# Designing a minibinder against phytanoyl-CoA dioxygenase

The target is a phytanoyl-CoA dioxygenase from Gammaproteobacteria, possibly just one domain of it. The site consists mainly of β-strands, bordered by loops and short helical segments.

Target sequence: MVSWHQDKTVAVTKKFNDPGWGPWSLKDGVQHVQPPIDVLQQMITIRIHLDASTASNGCLKVMPGSHKEGVMSQGFIDQYSKSHCETVCSAPEGSALVMRPHLLHASSKASNPGQRRVLHMEFSSYGLPAGVNWA

Starting minibinder, 77 residues: QREYFVRIRLLDNDDDDDAAVVSPFTASSSITTEEAEKFDDRIFVVRFDERKNSDPADLIAAATKLAIRLLDDDDDQ

Computed backbone of the complex, before any changes:
């Protein structure tokens, strides 16, 4: 079970100096950074369900429209999640969930773990500086 | 010609287990407007091609076409 969060960091091949990018961290040898919001707005997450996704196997739940608030602190996420409605994203096998990376999402508690395979695809059209690639 | 990048992870429940794949690609595909029509303010559960729903390669290709369409629409702003 994963609590309410946004996917607000990206992985790149090397650290660079550009205003609005930060904080930086090194995770398992890979540079991670929070980009400016307009970078996240040029990204799409698609989750392909290789197995049916249901409330009993830990399907995703989201807060529709939450990405319009931009990047949220954890304290604001906690407040937002108590004051807004969630949507349970049950989905049949072979379907896709399409969302922005900074859409607020969480997982339902699974009673049957290991039965929900998802291909998580992250797409970007943003142009990184010369010599920097997505990692 | 515009470059698009994709990272693919296989998740096997709620954990962040991944086998990440990052590759550049160039867009050459079209997507039906019916499936992309309601994206910006909504969460979509999208069915691609009912005849081939369980083949991961076909699903990845369909998802890639959809993502390119949606990212191109954002650039109209």
């Amino acid at each position: 079970m994963v609590s309410w969060h946004q996917d607000k960091t990206v992985a790149v091949t090397k650290k660079f100096n550009d205003p609005g990018w930060g904080p930086w961290s090194l995770k398992d040898g890979v540079q991670h950074v929070q980009p400016p919001i307009d970078v996240l707005q040029q990204m799409i997450t698609i989750r392909i369900h290789l197995d049916a996704s249901t409330a009993s196997n830990g399907c995703l739940k989201v807060m529709p429209g939450s990405h319009k608030e931009g990047v949220m602190s954890q304290g604001f996420i906690d407040q937002y999640s108590k004051s807004h409605c969630e949507t349970v994203c049950s989905a049949p096998e072979g379907s896709a969930l399409v969302m922005r990376p900074h859409l607020l999402h969480a997982s339902s508690k699974a009673s049957n773990p290991g039965q929900r395979r998802v291909l998580h695809m992250e797409f970007s059209s943003y142009g990184l500086p010369a010599g920097v690639n997505w990692a | 010609q515009r470059e698009y990048f994709v990272r693919i992870r296989l998740l096997d429940n709620d954990d962040d287990d991944d086998a990440a794949v990052v590759s550049p690609f160039t867009a050459s595909s079209s997507i039906t407007t019916e499936e992309a029509e309601k994206f910006d303010d909504r969460i979509f559960v999208v069915r691609f091609d009912e005849r081939k729903n369980s083949d991961p390669a076909d699903l990845i290709a369909a998802a890639t076409k959809l993502a390119i369409r949606l990212l191109d629409d954002d650039d109209d702003q």

All structures and binding changes here are computational predictions, not observations. Each trial alters the template, meaning the best design so far, and is compared with it. The starting design has no reliable placement on the target, so its contacts are unknown.

## The binder's helix, first strand and tail

Trial 1 changes Ile60 to Tyr in the binder's helix. Compared with the template, this produces looser predicted binding. The variant cannot be placed reliably either, so no contact explains the decline.

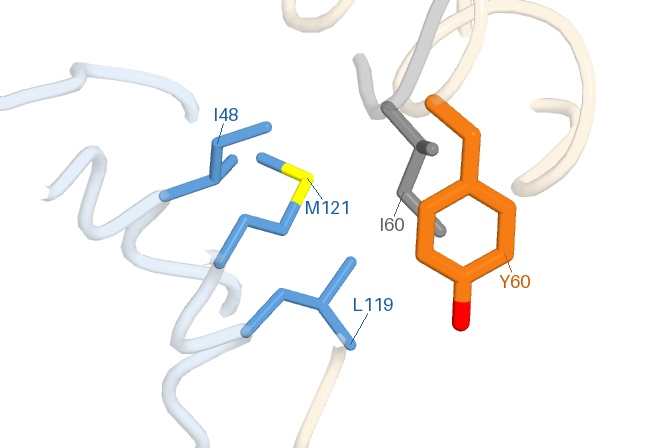
Ile60 to Tyr near target Ile48, Leu119 and Met121, with the old side chain gray, the new one orange and target residues blue. Dashes in these pictures mark polar contacts in a single prediction; the discussion ignores those that don't recur across predictions.

Trial 2 changes Leu10 to Met in the binder's first strand. The variant is predicted to perform about on par with the template. Its position remains uncertain, and exchanging similarly sized hydrophobic residues may simply change little.

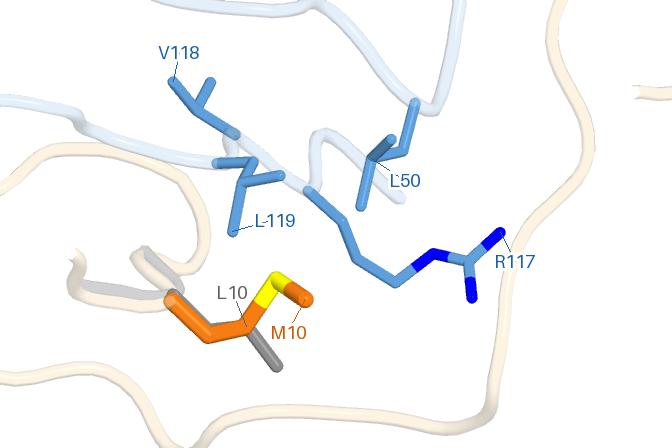
Leu10 to Met near target Leu50, Arg117, Val118 and Leu119.

Trial 3 changes Arg47 to Lys in the binder's fourth strand and Leu71 to Lys in its helix. Once both are made, the predicted interaction is undermined. There is still no dependable binding mode, and the substitutions' effects cannot be separated.

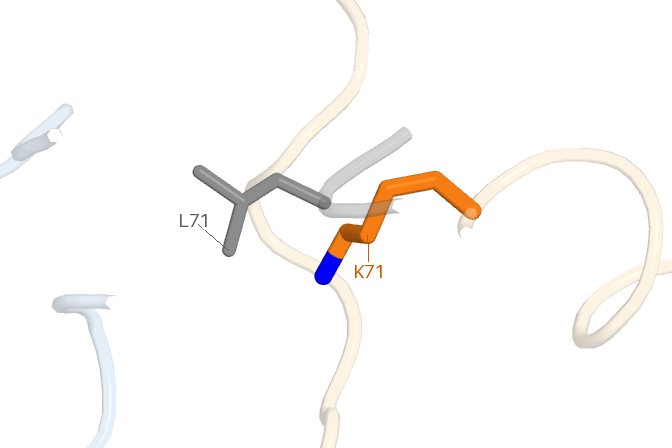
Leu71 to Lys, with the old binder overlaid on the new pose and no target residue close enough to draw.

Trial 4 changes Asp75 to Phe in the tail beyond the binder's helix, still without known contacts. This produces tighter predicted binding. The binder now takes a defined position, with Phe75 against target Ile44 and Arg100. An aromatic ring can cover both a hydrophobic side chain and arginine's long stem, which probably anchors the tail better than a carboxylate. This variant becomes the template.

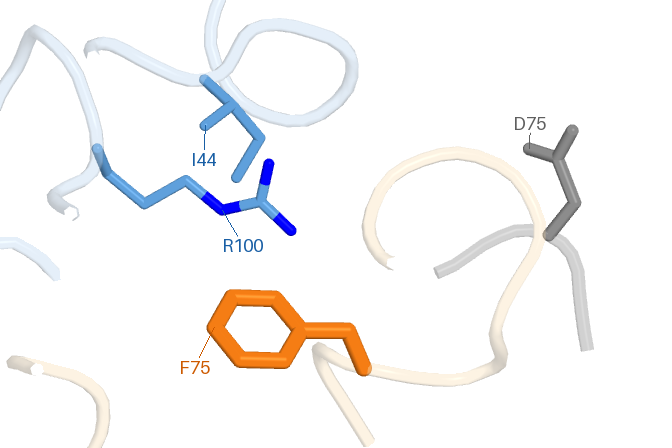
Asp75 to Phe beside target Ile44 and Arg100, with the old binder overlaid on the new pose.

## Along the target's strands

Trial 5 changes binder Phe5 to Leu and Ala63 to Met. Phe5, in the first strand, makes a backbone hydrogen bond with target Ser124 and rests against target Trp134. Ala63, in the helix, meets target Ile46, Ile48 and Met121. The variant is predicted to perform far worse than the template, and its placement becomes unreliable. Methionine may crowd a snug site, or leucine may partner tryptophan poorly, but neither is tested alone.

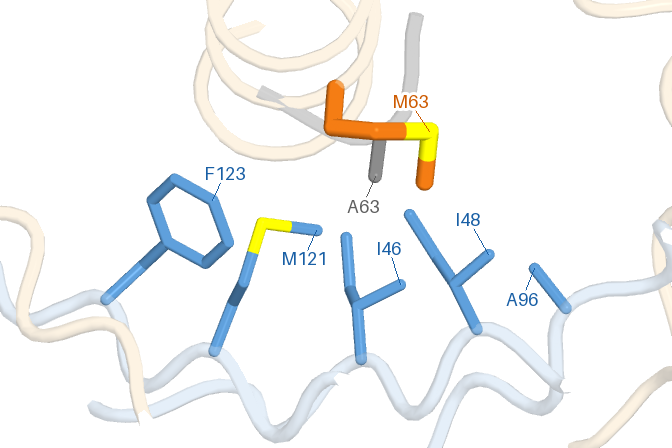
Ala63 to Met among target Ile46, Ile48, Ala96, Met121 and Phe123.

Trial 6 changes Val45 to Arg in the binder's fourth strand, where valine only grazes target Ala91, Ser95, Ala96 and Leu97. Once this is made, the predicted interaction is severely undermined, and no defined binding mode remains. A long, charged side chain probably cannot fit these largely nonpolar surroundings. Light contact does not necessarily mean spare room.

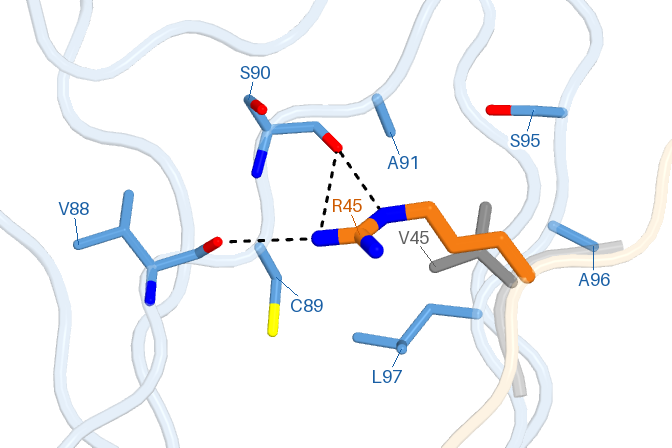
Val45 to Arg near target Ala91, Ser95, Ala96 and Leu97.

Trial 7 changes Leu11 to Met in the binder's first strand. Leu11 hydrogen-bonds to target Val118, backbone to backbone, and lies against target His120. The substitution produces roughly equivalent predicted binding. Methionine keeps both interactions, suggesting that either hydrophobic side chain serves. The template keeps leucine.

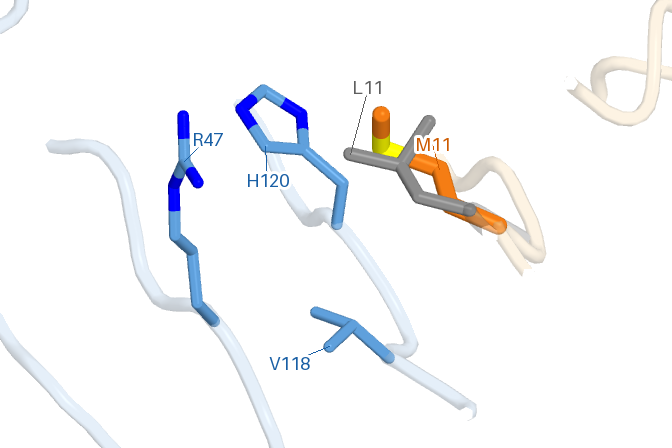
Leu11 to Met beside target Arg47, Val118 and His120.

Trial 8 changes binder Val6 to Ile, at a first-strand position touching target Met121 and Phe123. The variant is predicted to perform worse than the template and can no longer be placed with confidence. Isoleucine adds just one carbon, so the fit here may already be tight.

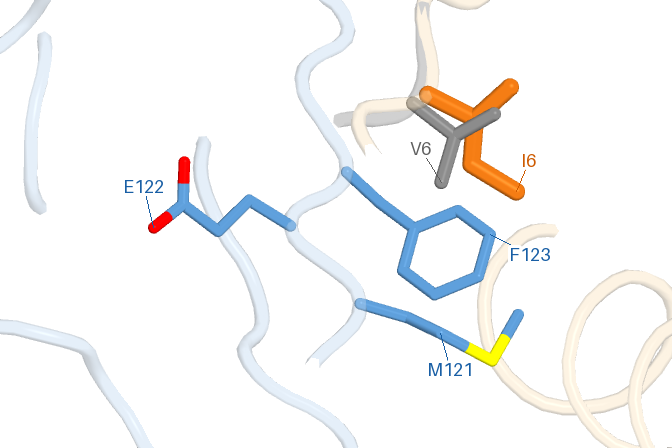
Val6 to Ile beside target Met121, Glu122 and Phe123.

Trial 9 changes binder Phe5 to His, revisiting the contacts with target Ser124 and Trp134. Once this is made, the predicted interaction is strengthened. Histidine keeps both, probably because it too offers a flat ring. Elsewhere, binder Asp12 gains a hydrogen bond to target Gln115, while binder Arg7 loses its salt bridge with target Glu122 and its hydrogen bond to the target's Ala135 backbone. These mixed changes do not clearly explain the gain. His5 enters the template.

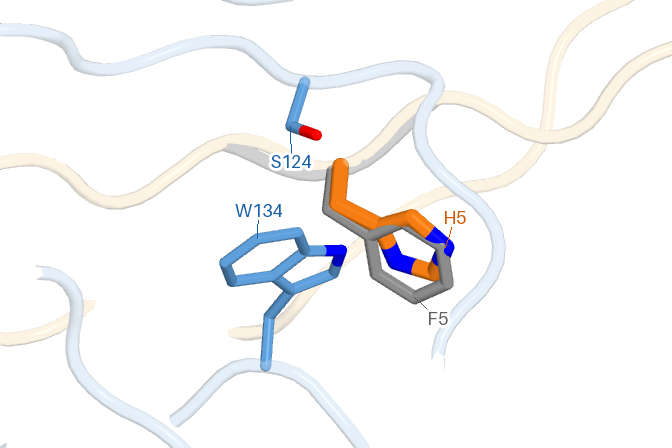
Phe5 to His beside target Ser124 and Trp134.

## The binder's loops and neighboring strands

Trial 10 changes binder Asp15 to Ala and Phe39 to Met. Asp15 sits in a loop without lasting target contact, while Phe39, in the third strand, touches target Val98. Together they produce much looser predicted binding, with no trustworthy placement. Losing the rigid ring could matter, but so could altering the loop.

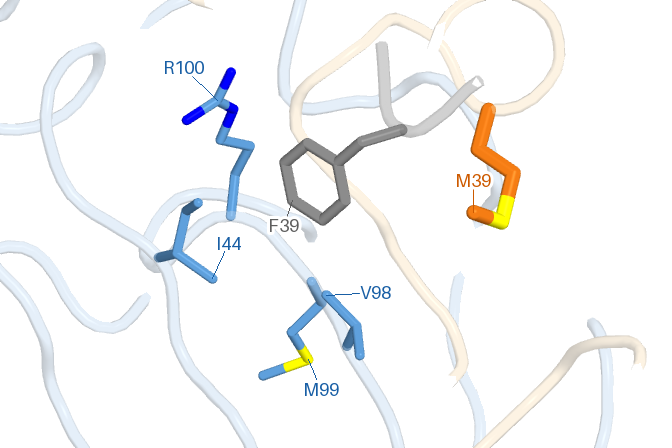
Phe39 to Met near target Ile44, Val98, Met99 and Arg100, with the variant overlaid on the earlier design's pose.

Trial 11 changes Phe48 to Leu in a binder loop that leans on target Ala96. The variant is predicted to perform worse than the template. Leucine still reaches Ala96, but binder Asp12 loses target Gln115 and binder Leu71 loses target Ser124. Meanwhile, binder Phe75 gains contact with target Ile44, and binder Asp76 forms a salt bridge with target Arg100. The smaller side chain may let the binder shift, though the contacts give no clear cause.

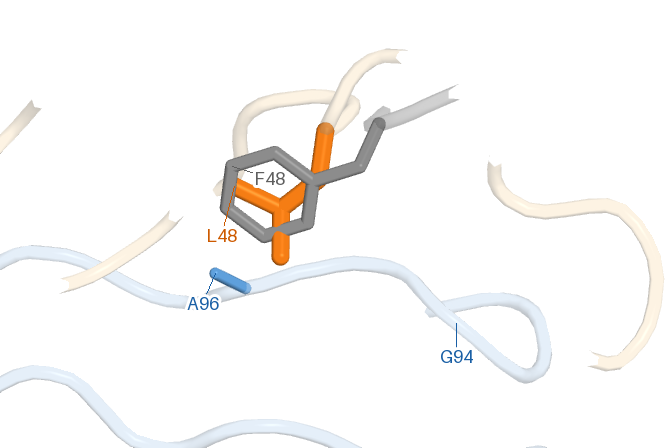
Phe48 to Leu beside target Gly94 and Ala96.

Trial 12 changes binder Ile8 to Val, where the first strand presses against target Met121. Once this is made, the predicted interaction is greatly undermined, and the binder's position becomes uncertain. Removing one carbon plausibly leaves a gap in the hydrophobic packing.

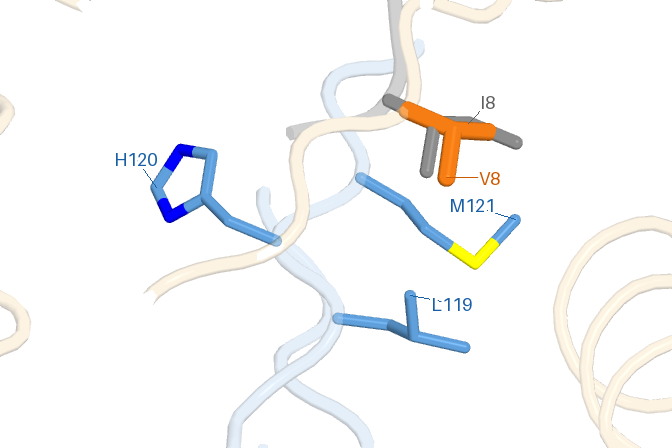
Ile8 to Val beside target Leu119, His120 and Met121.

Trial 13 changes binder His5 to Phe and Arg42 to Gly. His5 contacts target Ser124 and Trp134, while Arg42, in a loop, has no consistent partner on the target. The pair produces tighter predicted binding.

Phe5 keeps histidine's contacts, and Gly42 forms a backbone hydrogen bond with target Arg100. Binder Arg7 recovers target Glu122 and Ala135, and the backbone of binder Asp40 bonds to target Lys68. However, binder Pro56 and Leu59 lose target Leu50 and Gly94, respectively. Since this variant differs from the trial 4 design only by Gly42, glycine probably supplies the advantage, perhaps by freeing the loop to bend or by removing a positive charge near target Arg100. Both substitutions carry forward.

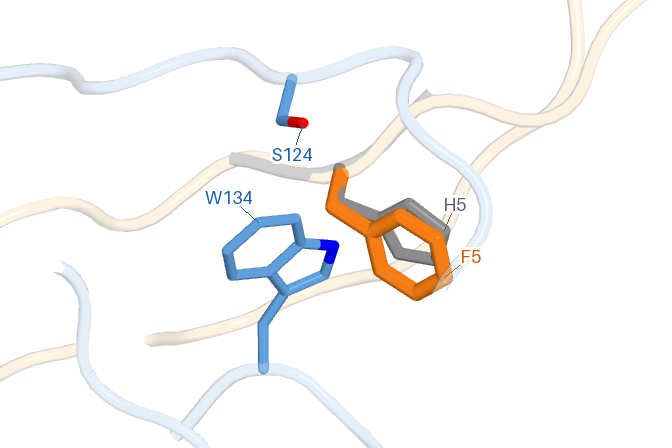
His5 to Phe beside target Ser124 and Trp134.

Trial 14 tries Ile8 to Val on this new template, where binder Ile8 still touches target Met121. The variant is predicted to perform worse, though less drastically than before. Valine keeps the Met121 contact, binder Ile43 gains target Leu97, and binder Arg7 loses its bond to target Ala135. Both trials suggest that isoleucine fills this space better.

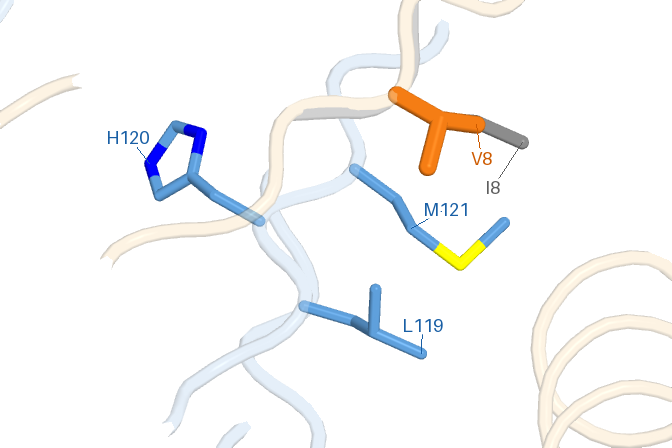
Ile8 to Val near target Leu119, His120 and Met121.

## Around the binder's third and fourth strands

Trial 15 changes binder Phe39 to Glu. The ring now lies across target Ile44, Val98, Met99 and Arg100. Once the substitution is made, the predicted interaction is undermined. Glutamate makes no sustained target contact, probably because a charged group suits this mostly hydrophobic patch poorly, despite the nearby arginine. Binder Ile43 gains target Leu97, but binder Asn13 loses its hydrogen bond to target Gly114, and binder Val46 loses its packing against target Ala96.

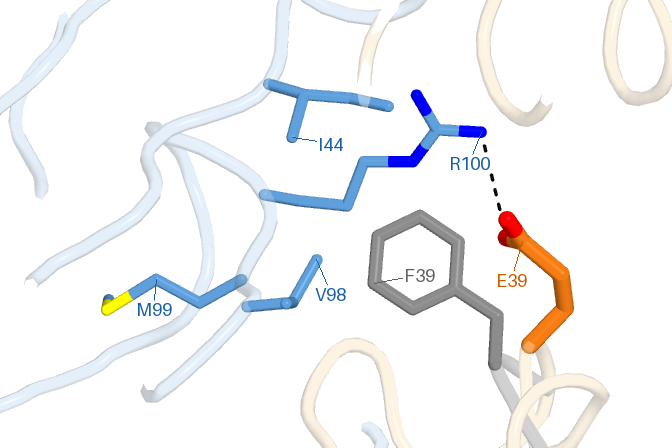
Phe39 to Glu near target Ile44, Val98, Met99 and Arg100.

Trial 16 changes Phe44 to Tyr in the binder's fourth strand. Phe44 both rests on target Val98 and hydrogen-bonds with it through the backbone. The substitution produces tighter predicted binding. Tyrosine keeps only the backbone bond. Binder Phe39 moves from target Ile44, Val98 and Met99 to target Thr87 and Cys89, and binder Asp40 settles against target Pro64. The added hydroxyl has no evident target partner, so the benefit may come from this rearrangement. Tyr44 joins the template.

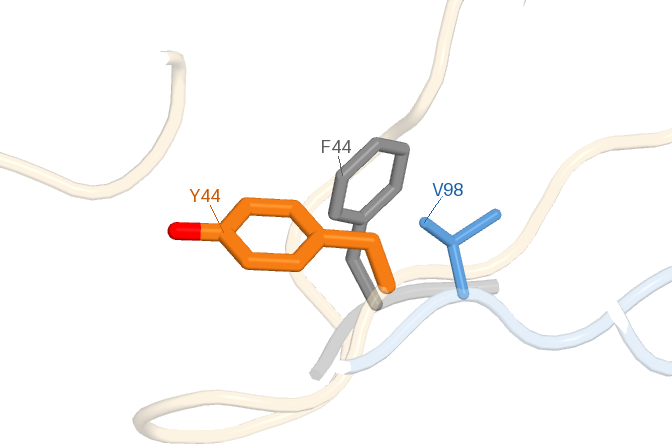
Phe44 to Tyr beside target Val98.

Trial 17 changes Asp40 to Ala in the binder's third strand. Asp40 touches target Pro64 and Thr87 and hydrogen-bonds to the latter. The variant is predicted to perform about on par with the template. Alanine keeps only Pro64, and binder Ile43 loses target Cys89. The hydrogen bond apparently adds little, perhaps because water competes for it. The template keeps aspartate.

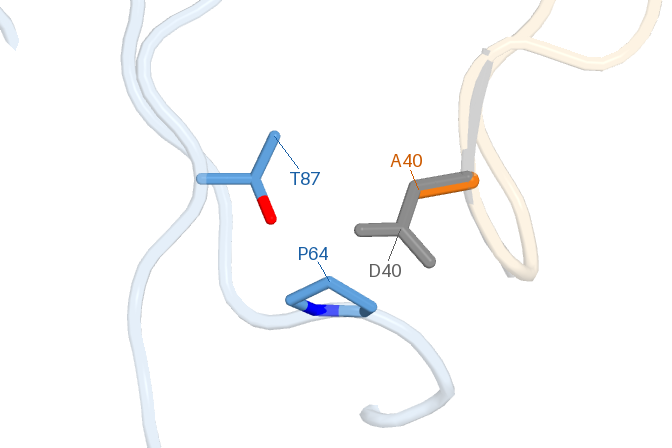
Asp40 to Ala beside target Pro64 and Thr87.

## The whole interface

The best design is the trial 16 variant, carrying Arg42 to Gly, Phe44 to Tyr and Asp75 to Phe. It has a confidently modelled interface and is predicted to bind far better than the starting design.

Final sequence: QREYFVRIRLLDNDDDDDAAVVSPFTASSSITTEEAEKFDDGIYVVRFDERKNSDPADLIAAATKLAIRLLDDDFDQ

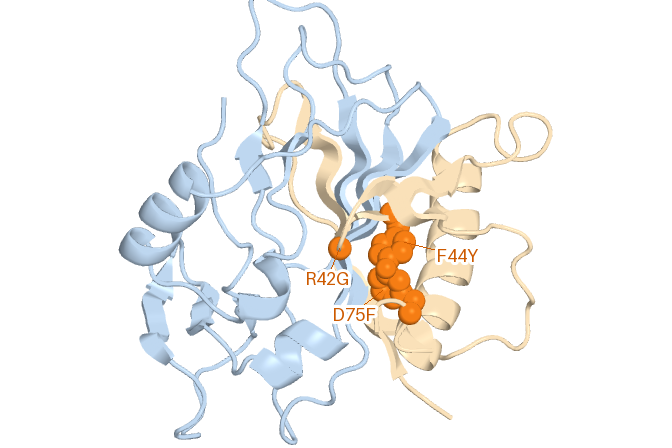
The final complex, with the target pale blue, the binder pale orange and side chains that differ from the start as orange spheres.

The predictions favor a binder that pairs its backbone with two target strands. Binder residues 5 to 13 run along target Ser124 to Arg116, and binder Tyr44 and Val46 pair with target Val98 and Ala96. The binder's helix covers target Ile44, Ile46, Ile48, Met121 and Phe123 with mostly hydrophobic side chains. Acidic binder residues 14, 41, 74 and 76 meet the target's Arg116, Lys68 and Arg100, although these salt bridges were not tested directly.

Within the binder, the predictions favor closely fitted hydrophobic residues: valine at 6 and 45, and isoleucine at 8. They favor a ring at 5, phenylalanine at 39, 48 and 75, tyrosine at 44, and probably glycine at 42. Methionine is tolerated at 11, as is alanine at 40. They argue against arginine at 45, glutamate at 39, enlarging Val6 or shrinking Ile8, and, less certainly, adding bulk at Ala63.